Interviewer: The target is a bacterial RNA-binding protein: MADKKKKKAKSTPTLNSRQIRHLRSLGHHLDPVVLVGREGISESVIQSVRDALKTRELLKVKLGQNCPVGKKEAATEVAVRTGAVLVQLIGKTILLYQPNDDLPEKQRITLPR

The starting minibinder is: QPFEFQAAVVRVRDEDGEDGDEDGEVFILFLHFPRPLRGESRSLFFRGSERKLRRIARRARRAARRIRPGDDPEAVLRDLVRRYSQ

Designer: Nothing is measured in a lab: every structure and every effect on binding is a computer prediction.

Interviewer: The first design makes the binder substitutions D14->L and F30->R. On the first strand, D14 forms a salt bridge with target K71 and touches K72; on the second, F30 lies against the target's helical T76, E77, V80 and R81. Does this undermine binding?

Designer: Yes, severely, by prediction. No reliable complex emerges. Losing a charge pair and an aromatic contact could both matter.

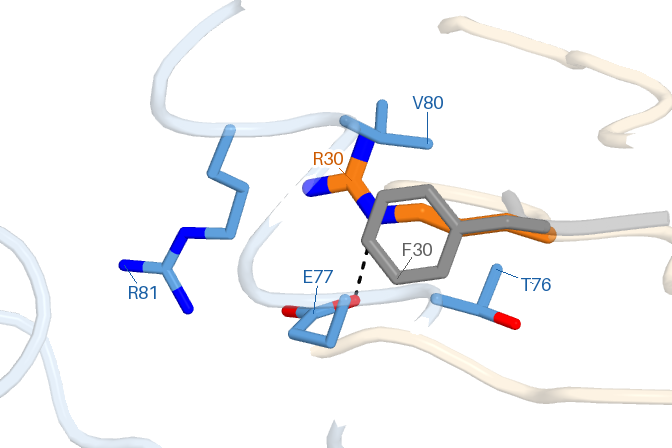
F30->R beside target T76, E77, V80 and R81, with the old side chain gray, the new one orange and target residues blue. Each close-up shows one of several predicted models, with close polar atoms joined by dashes; the text counts only contacts that most of the models share.

Interviewer: Loop residue D19 pairs with target K72, and F45, on the third strand, rests on target E73 and E77. With D19->P and F45->V, does the binder retain less affinity?

Designer: Yes, far less is predicted. Proline makes no lasting contact, valine reaches only E73, and binder F30 loses target T76. The smaller side chain may leave the helix poorly covered.

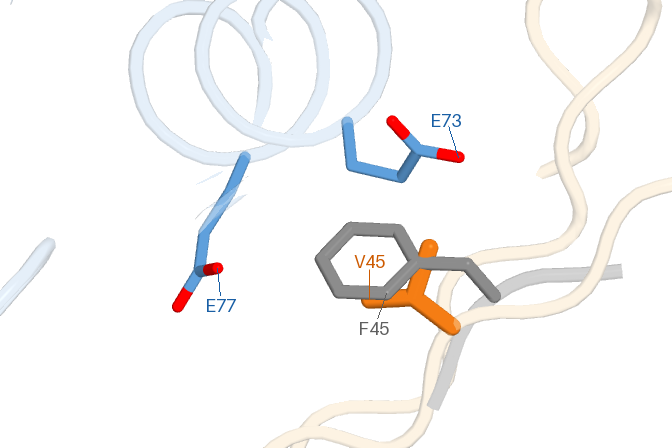
F45->V beside target E73 and E77.

Interviewer: First-strand R13 sits near the target's similarly charged R24, and second-strand I28 covers target K72, E73 and T76. Do R13->K and I28->E enhance binding?

Designer: No, they reduce predicted binding, and the binder docks differently. K13 makes backbone hydrogen bonds with target L89 and G91, and E28 pairs with target K72. Those gains may not repay the lost hydrophobic packing.

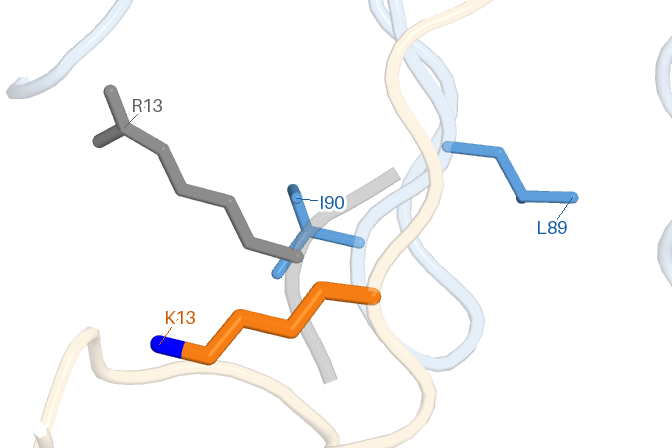
R13->K beside target L89 and I90, with the old binder laid onto the new pose.

Interviewer: V12 nestles against target K72 and L86. Is V12->P, together with R13->A, bad news for binding?

Designer: Very bad news, in the model. A13 touches target L89, but P12 loses contact. Binder D14 and E15 lose their salt bridges, and E15 its backbone bond to L89. Proline lacks a backbone hydrogen-bond donor and probably distorts the strand.

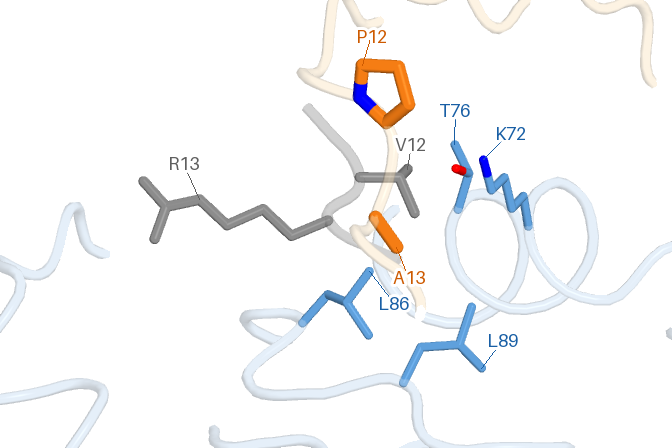
V12->P and R13->A beside target K72, T76, L86 and L89.

Interviewer: Third-strand R47 pairs with target E73, close to the positive K72. With R47->W and V12->M, replacing that valine against target K72 and L86, does the binder hold more tightly?

Designer: Seemingly not; its predicted grip loosens greatly, with no dependable placement. Crowding or the missing salt bridge could be responsible.

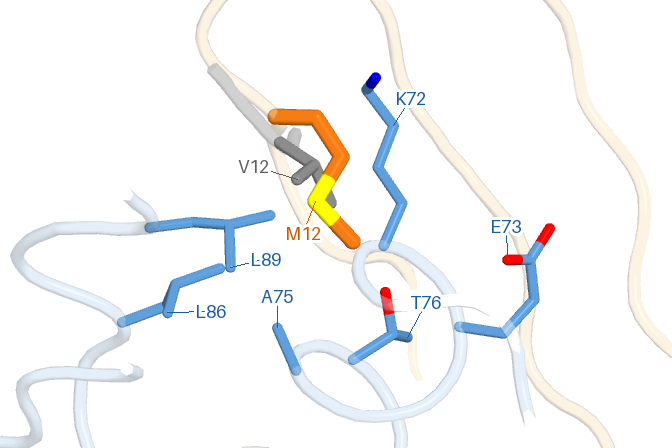
V12->M beside target K72, E73, A75, T76, L86 and L89, with the variant laid onto the earlier pose.

Interviewer: Third-strand S43 hydrogen-bonds to target E77, while D14 pairs with target K71. Weaker or stronger with D14->F and S43->Y?

Designer: Much weaker, as computed, and the docking is too uncertain to read. Bulky rings may fit poorly where small polar groups met charged partners.

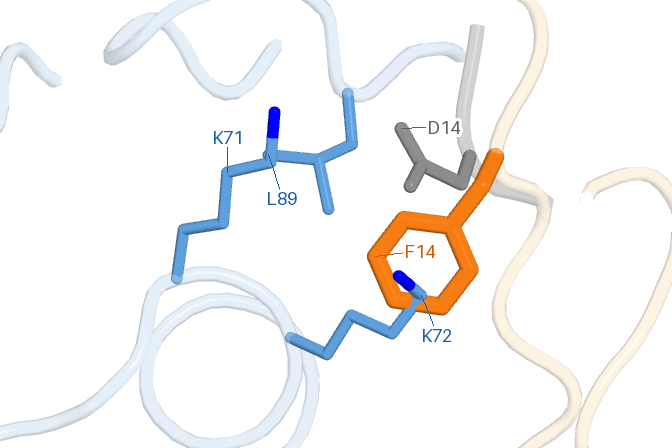
D14->F beside target K71, K72 and L89, with the variant laid onto the earlier pose.

Interviewer: Loop residue P2 has no stable target contact, and H32, on the second strand, leans on target R81. Do P2->R and H32->R undermine what the binder does well?

Designer: No, they build on it in the prediction, giving the best design so far, and both carry forward. R2 stays clear of the target. R32 still touches R81 despite their shared charge, and adds salt bridges to target E43 and E77, the likely source of the gain.

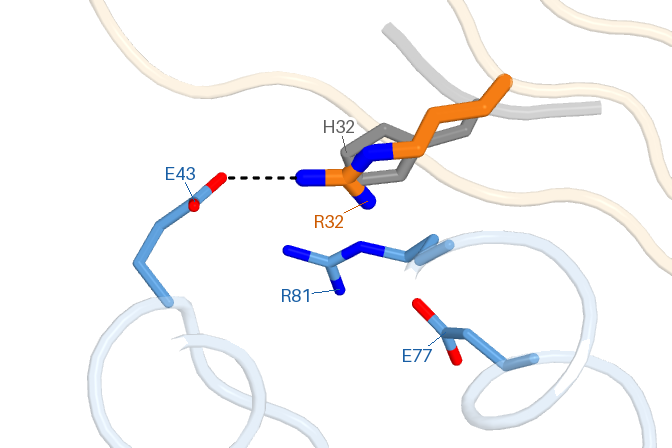
H32->R beside target E43, E77 and R81.

Interviewer: D14 now touches target L89 as well as pairing with K71, and R32 bridges those glutamates. Do D14->E and R32->N leave less affinity?

Designer: Yes, less is expected. E14 keeps its partners and adds target K72, but N32 touches nothing consistently. The short, neutral asparagine is the likelier cause.

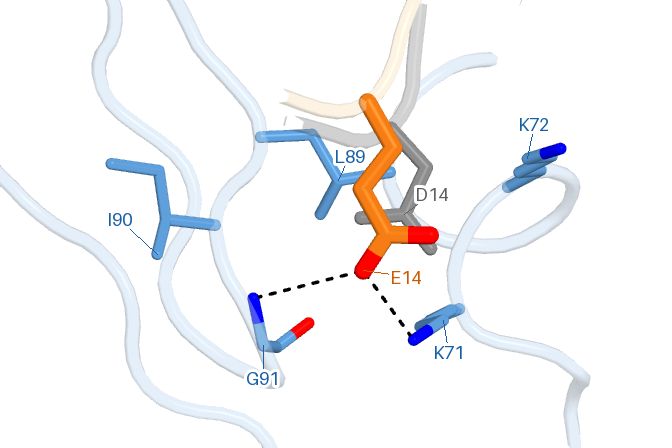
D14->E beside target K71, K72, L89, I90 and G91.

Interviewer: Both D14 and loop residue D16 form salt bridges with target K71. Do D14->W and D16->Q enhance binding?

Designer: No, modelled binding falls. W14 lies against target K72 and L89, while Q16 disengages. Binder D19 and D21 take over K71, and R13 gains a backbone bond to L89, but these apparently fail to replace the original charge pairs.

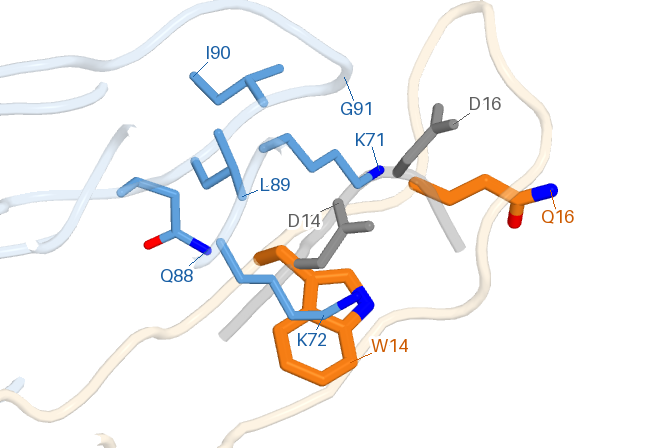
D14->W and D16->Q beside target K71, K72, Q88, L89, I90 and G91.

Interviewer: I28 rests on target K72 and T76, and F30 spans target T76, E77, V80 and R81. Are I28->V and F30->W bad news?

Designer: Yes, a large loss is predicted. Valine keeps only T76, tryptophan only V80 and R81, and binder Q6 loses its contact with V80. Shrinking one residue while enlarging its neighbour seems to spoil the fit along the helix.

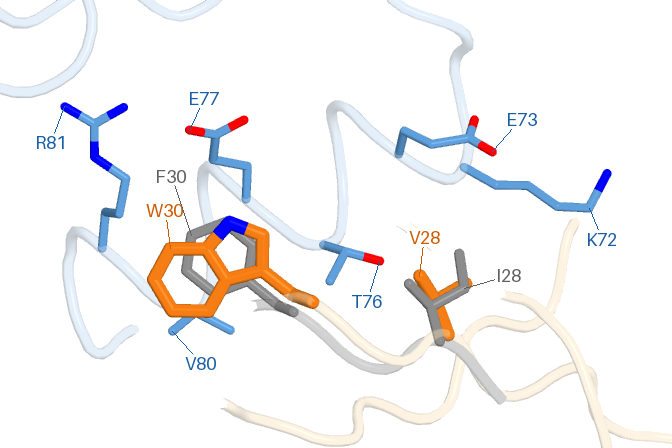
F30->W and I28->V beside target K72, E73, T76, E77, V80 and R81.

Interviewer: R13 now only grazes target L89, and F30 covers that same helical patch. Do R13->A and F30->Y tighten the hold?

Designer: Seemingly not; the computed grip is far looser. Alanine grazes L89 just as arginine did, but tyrosine loses target R81, and binder Q6 again loses V80. The added hydroxyl may not fit, though the alanine could also contribute.

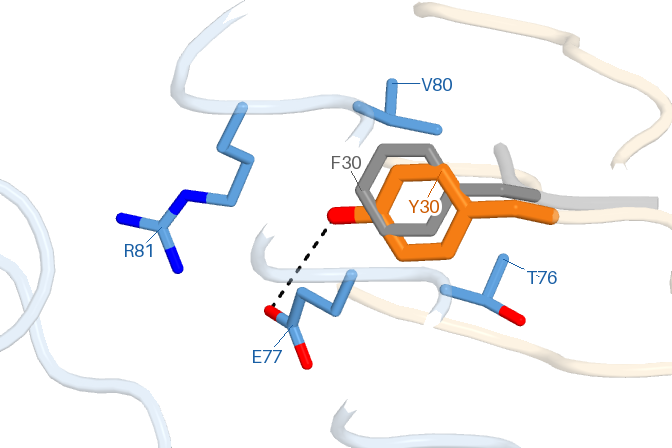
F30->Y beside target T76, E77, V80 and R81.

Interviewer: First-strand E15 pairs with target R24, hydrogen-bonds to Q88 and the L89 backbone, and touches I90. D14 meets target K71 and L89. Weaker or stronger with D14->E and E15->R?

Designer: Stronger, by prediction. This becomes the best design so far, and both substitutions stay. E14 bridges target K71 and K72. R15 lies against target R24 and Q88, with backbone bonds to L89 and G91. Binder V10, V12 and R13 gain contacts with target L86, L89 and I20, respectively. Closer strand pairing plausibly outweighs putting two arginines together.

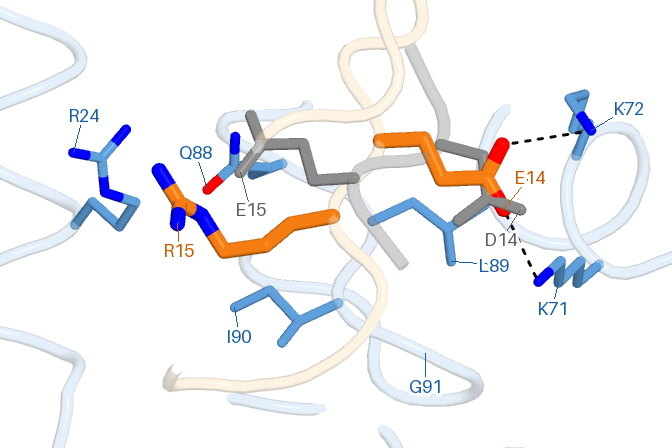
E15->R and D14->E beside target R24, K71, K72, Q88, L89, I90 and G91.

Interviewer: Loop residue G17 brushes target I90 and G91, while third-strand S41 has no regular partner. Do G17->N and S41->H undermine the best design so far?

Designer: No, predicted binding keeps pace, though neither is kept. N17 brushes only I90 and H41 stays unengaged, so both positions look peripheral.

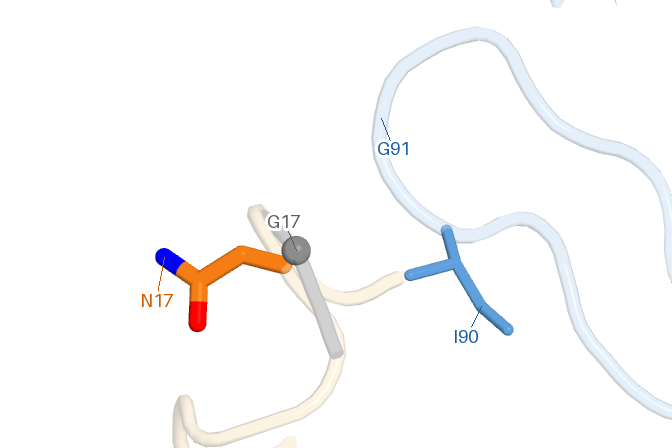
G17->N beside target I90 and G91.

Interviewer: F30 still spans target T76, E77, V80 and R81, and S43 hydrogen-bonds to E77. Do F30->Y and S43->L leave less affinity?

Designer: Yes, much less in the model. Tyrosine again loses R81, and leucine touches E77 without a hydrogen bond. Binder F45 gains target T76, but binder R32 loses its bridge to E77, and binder E18 loses target K60 and I90. Two poor tyrosine designs suggest that phenylalanine fits better, although neither isolates it.

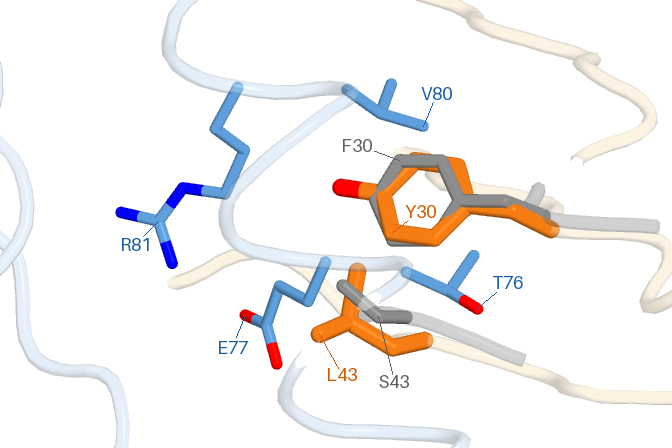
F30->Y and S43->L beside target T76, E77, V80 and R81.

Interviewer: First-strand A7 makes no lasting target contact, and second-strand V26 sits against target K72. Do A7->I and V26->S enhance binding?

Designer: No, expected binding is about the same, so neither carries forward. I7 remains out of contact and serine only skims K72, suggesting that this valine contributes little.

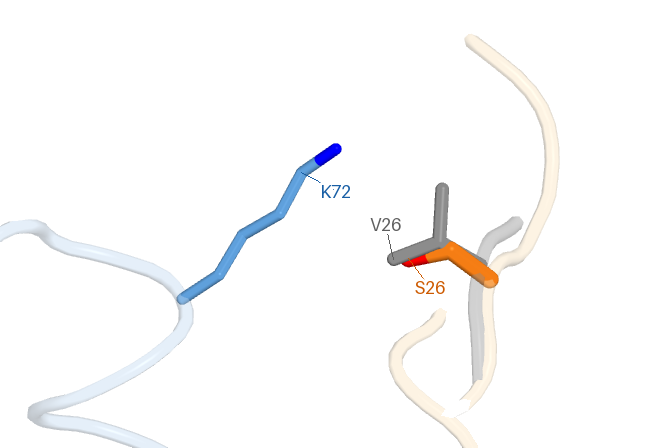
V26->S beside target K72.

Interviewer: D16 now just brushes target G91, while R32 bridges target E43 and E77 and touches R81. Are D16->N and R32->A bad news?

Designer: Yes, the prediction worsens. Neither new residue holds a contact. Binder F45 gains target T76, but F30 loses R81 and S43 loses its bond to E77. The arginine may steady its neighbours as well as supplying charge.

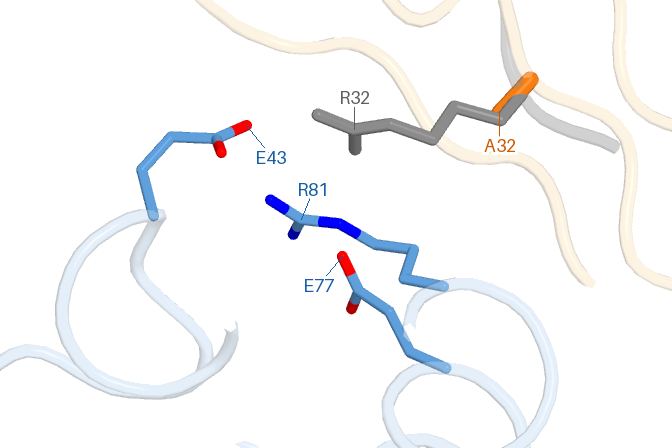
R32->A beside target E43, E77 and R81.

Interviewer: Loop residue E18 pairs with target K60, hydrogen-bonds to target H28 and touches I90. Binder I28 covers target K72 and T76. Do E18->R and I28->K tighten the hold?

Designer: Seemingly not; the modelled grip weakens sharply, leaving no trustworthy arrangement. Each substitution puts positive charge where a target lysine was contacted, so repulsion is plausible.

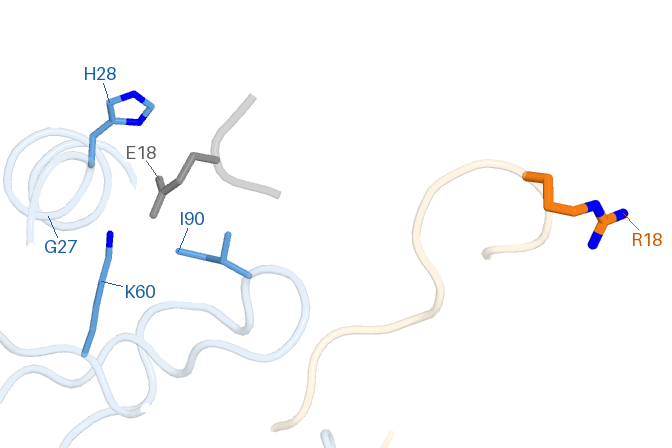
E18->R beside target G27, H28, K60 and I90, with the variant laid onto the earlier pose.

Interviewer: Loop residue E22 lightly touches target R24 and Q88, and I28 lies on target K72 and T76. Weaker or stronger with E22->Y and I28->L?

Designer: Neither, as predicted, and neither substitution is kept. Y22 grazes Q88. Leucine keeps both contacts and adds target E73, while binder F45 gains T76. A hydrophobic side chain of the same size appears to serve equally well.

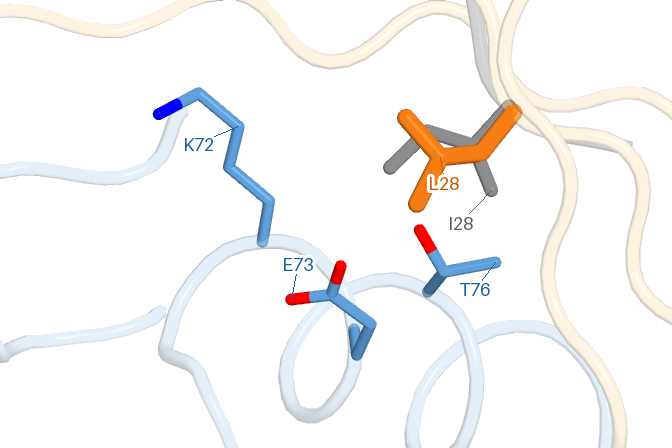
I28->L beside target K72, E73 and T76.

Interviewer: Which design is best overall?

Designer: The one carrying P2->R, D14->E, E15->R and H32->R, which has a confidently modelled interface and better predicted binding than the start: QRFEFQAAVVRVRERDGEDGDEDGEVFILFLRFPRPLRGESRSLFFRGSERKLRRIARRARRAARRIRPGDDPEAVLRDLVRRYSQ

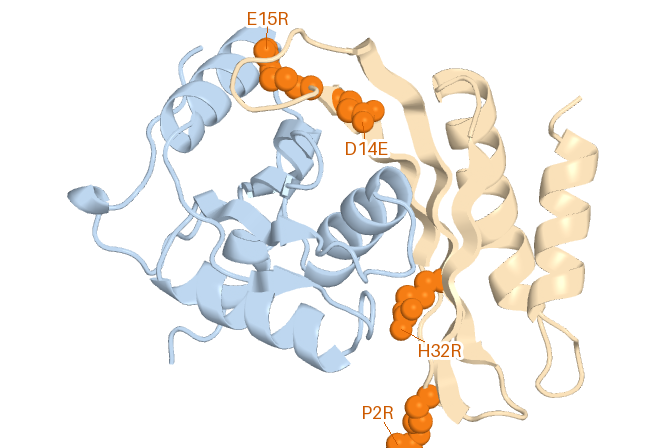
The final complex, with the target pale blue, the binder pale orange and side chains that differ from the start as orange spheres.

Interviewer: What does this target want from a binder?

Designer: The predictions favor a sheet that covers the target's helix from K71 to R81 and pairs with its backbone at L89 and G91, through binder positions 13 and 15. Small hydrophobic residues at binder 8, 10 and 12 meet target V80, T76, L86 and L89. Against the helix, the favored binder residues are isoleucine or leucine at 28, phenylalanine at 30 and 45, and serine at 43 for a hydrogen bond.

Around that packing, they favor an acid at binder 14 for target K71 and K72, glutamate at 18 for target K60, and arginines at 32 for target E43 and E77 and at 47 for target E73. Arginine at 15 is accommodated despite target R24.

They disfavor proline or methionine at binder 12, hydrophobic residues at 14, charge or a smaller side chain at 28, the replacements tried at 30, and short neutral residues at 32. Substitutions always come in pairs here, so each individual preference remains an inference.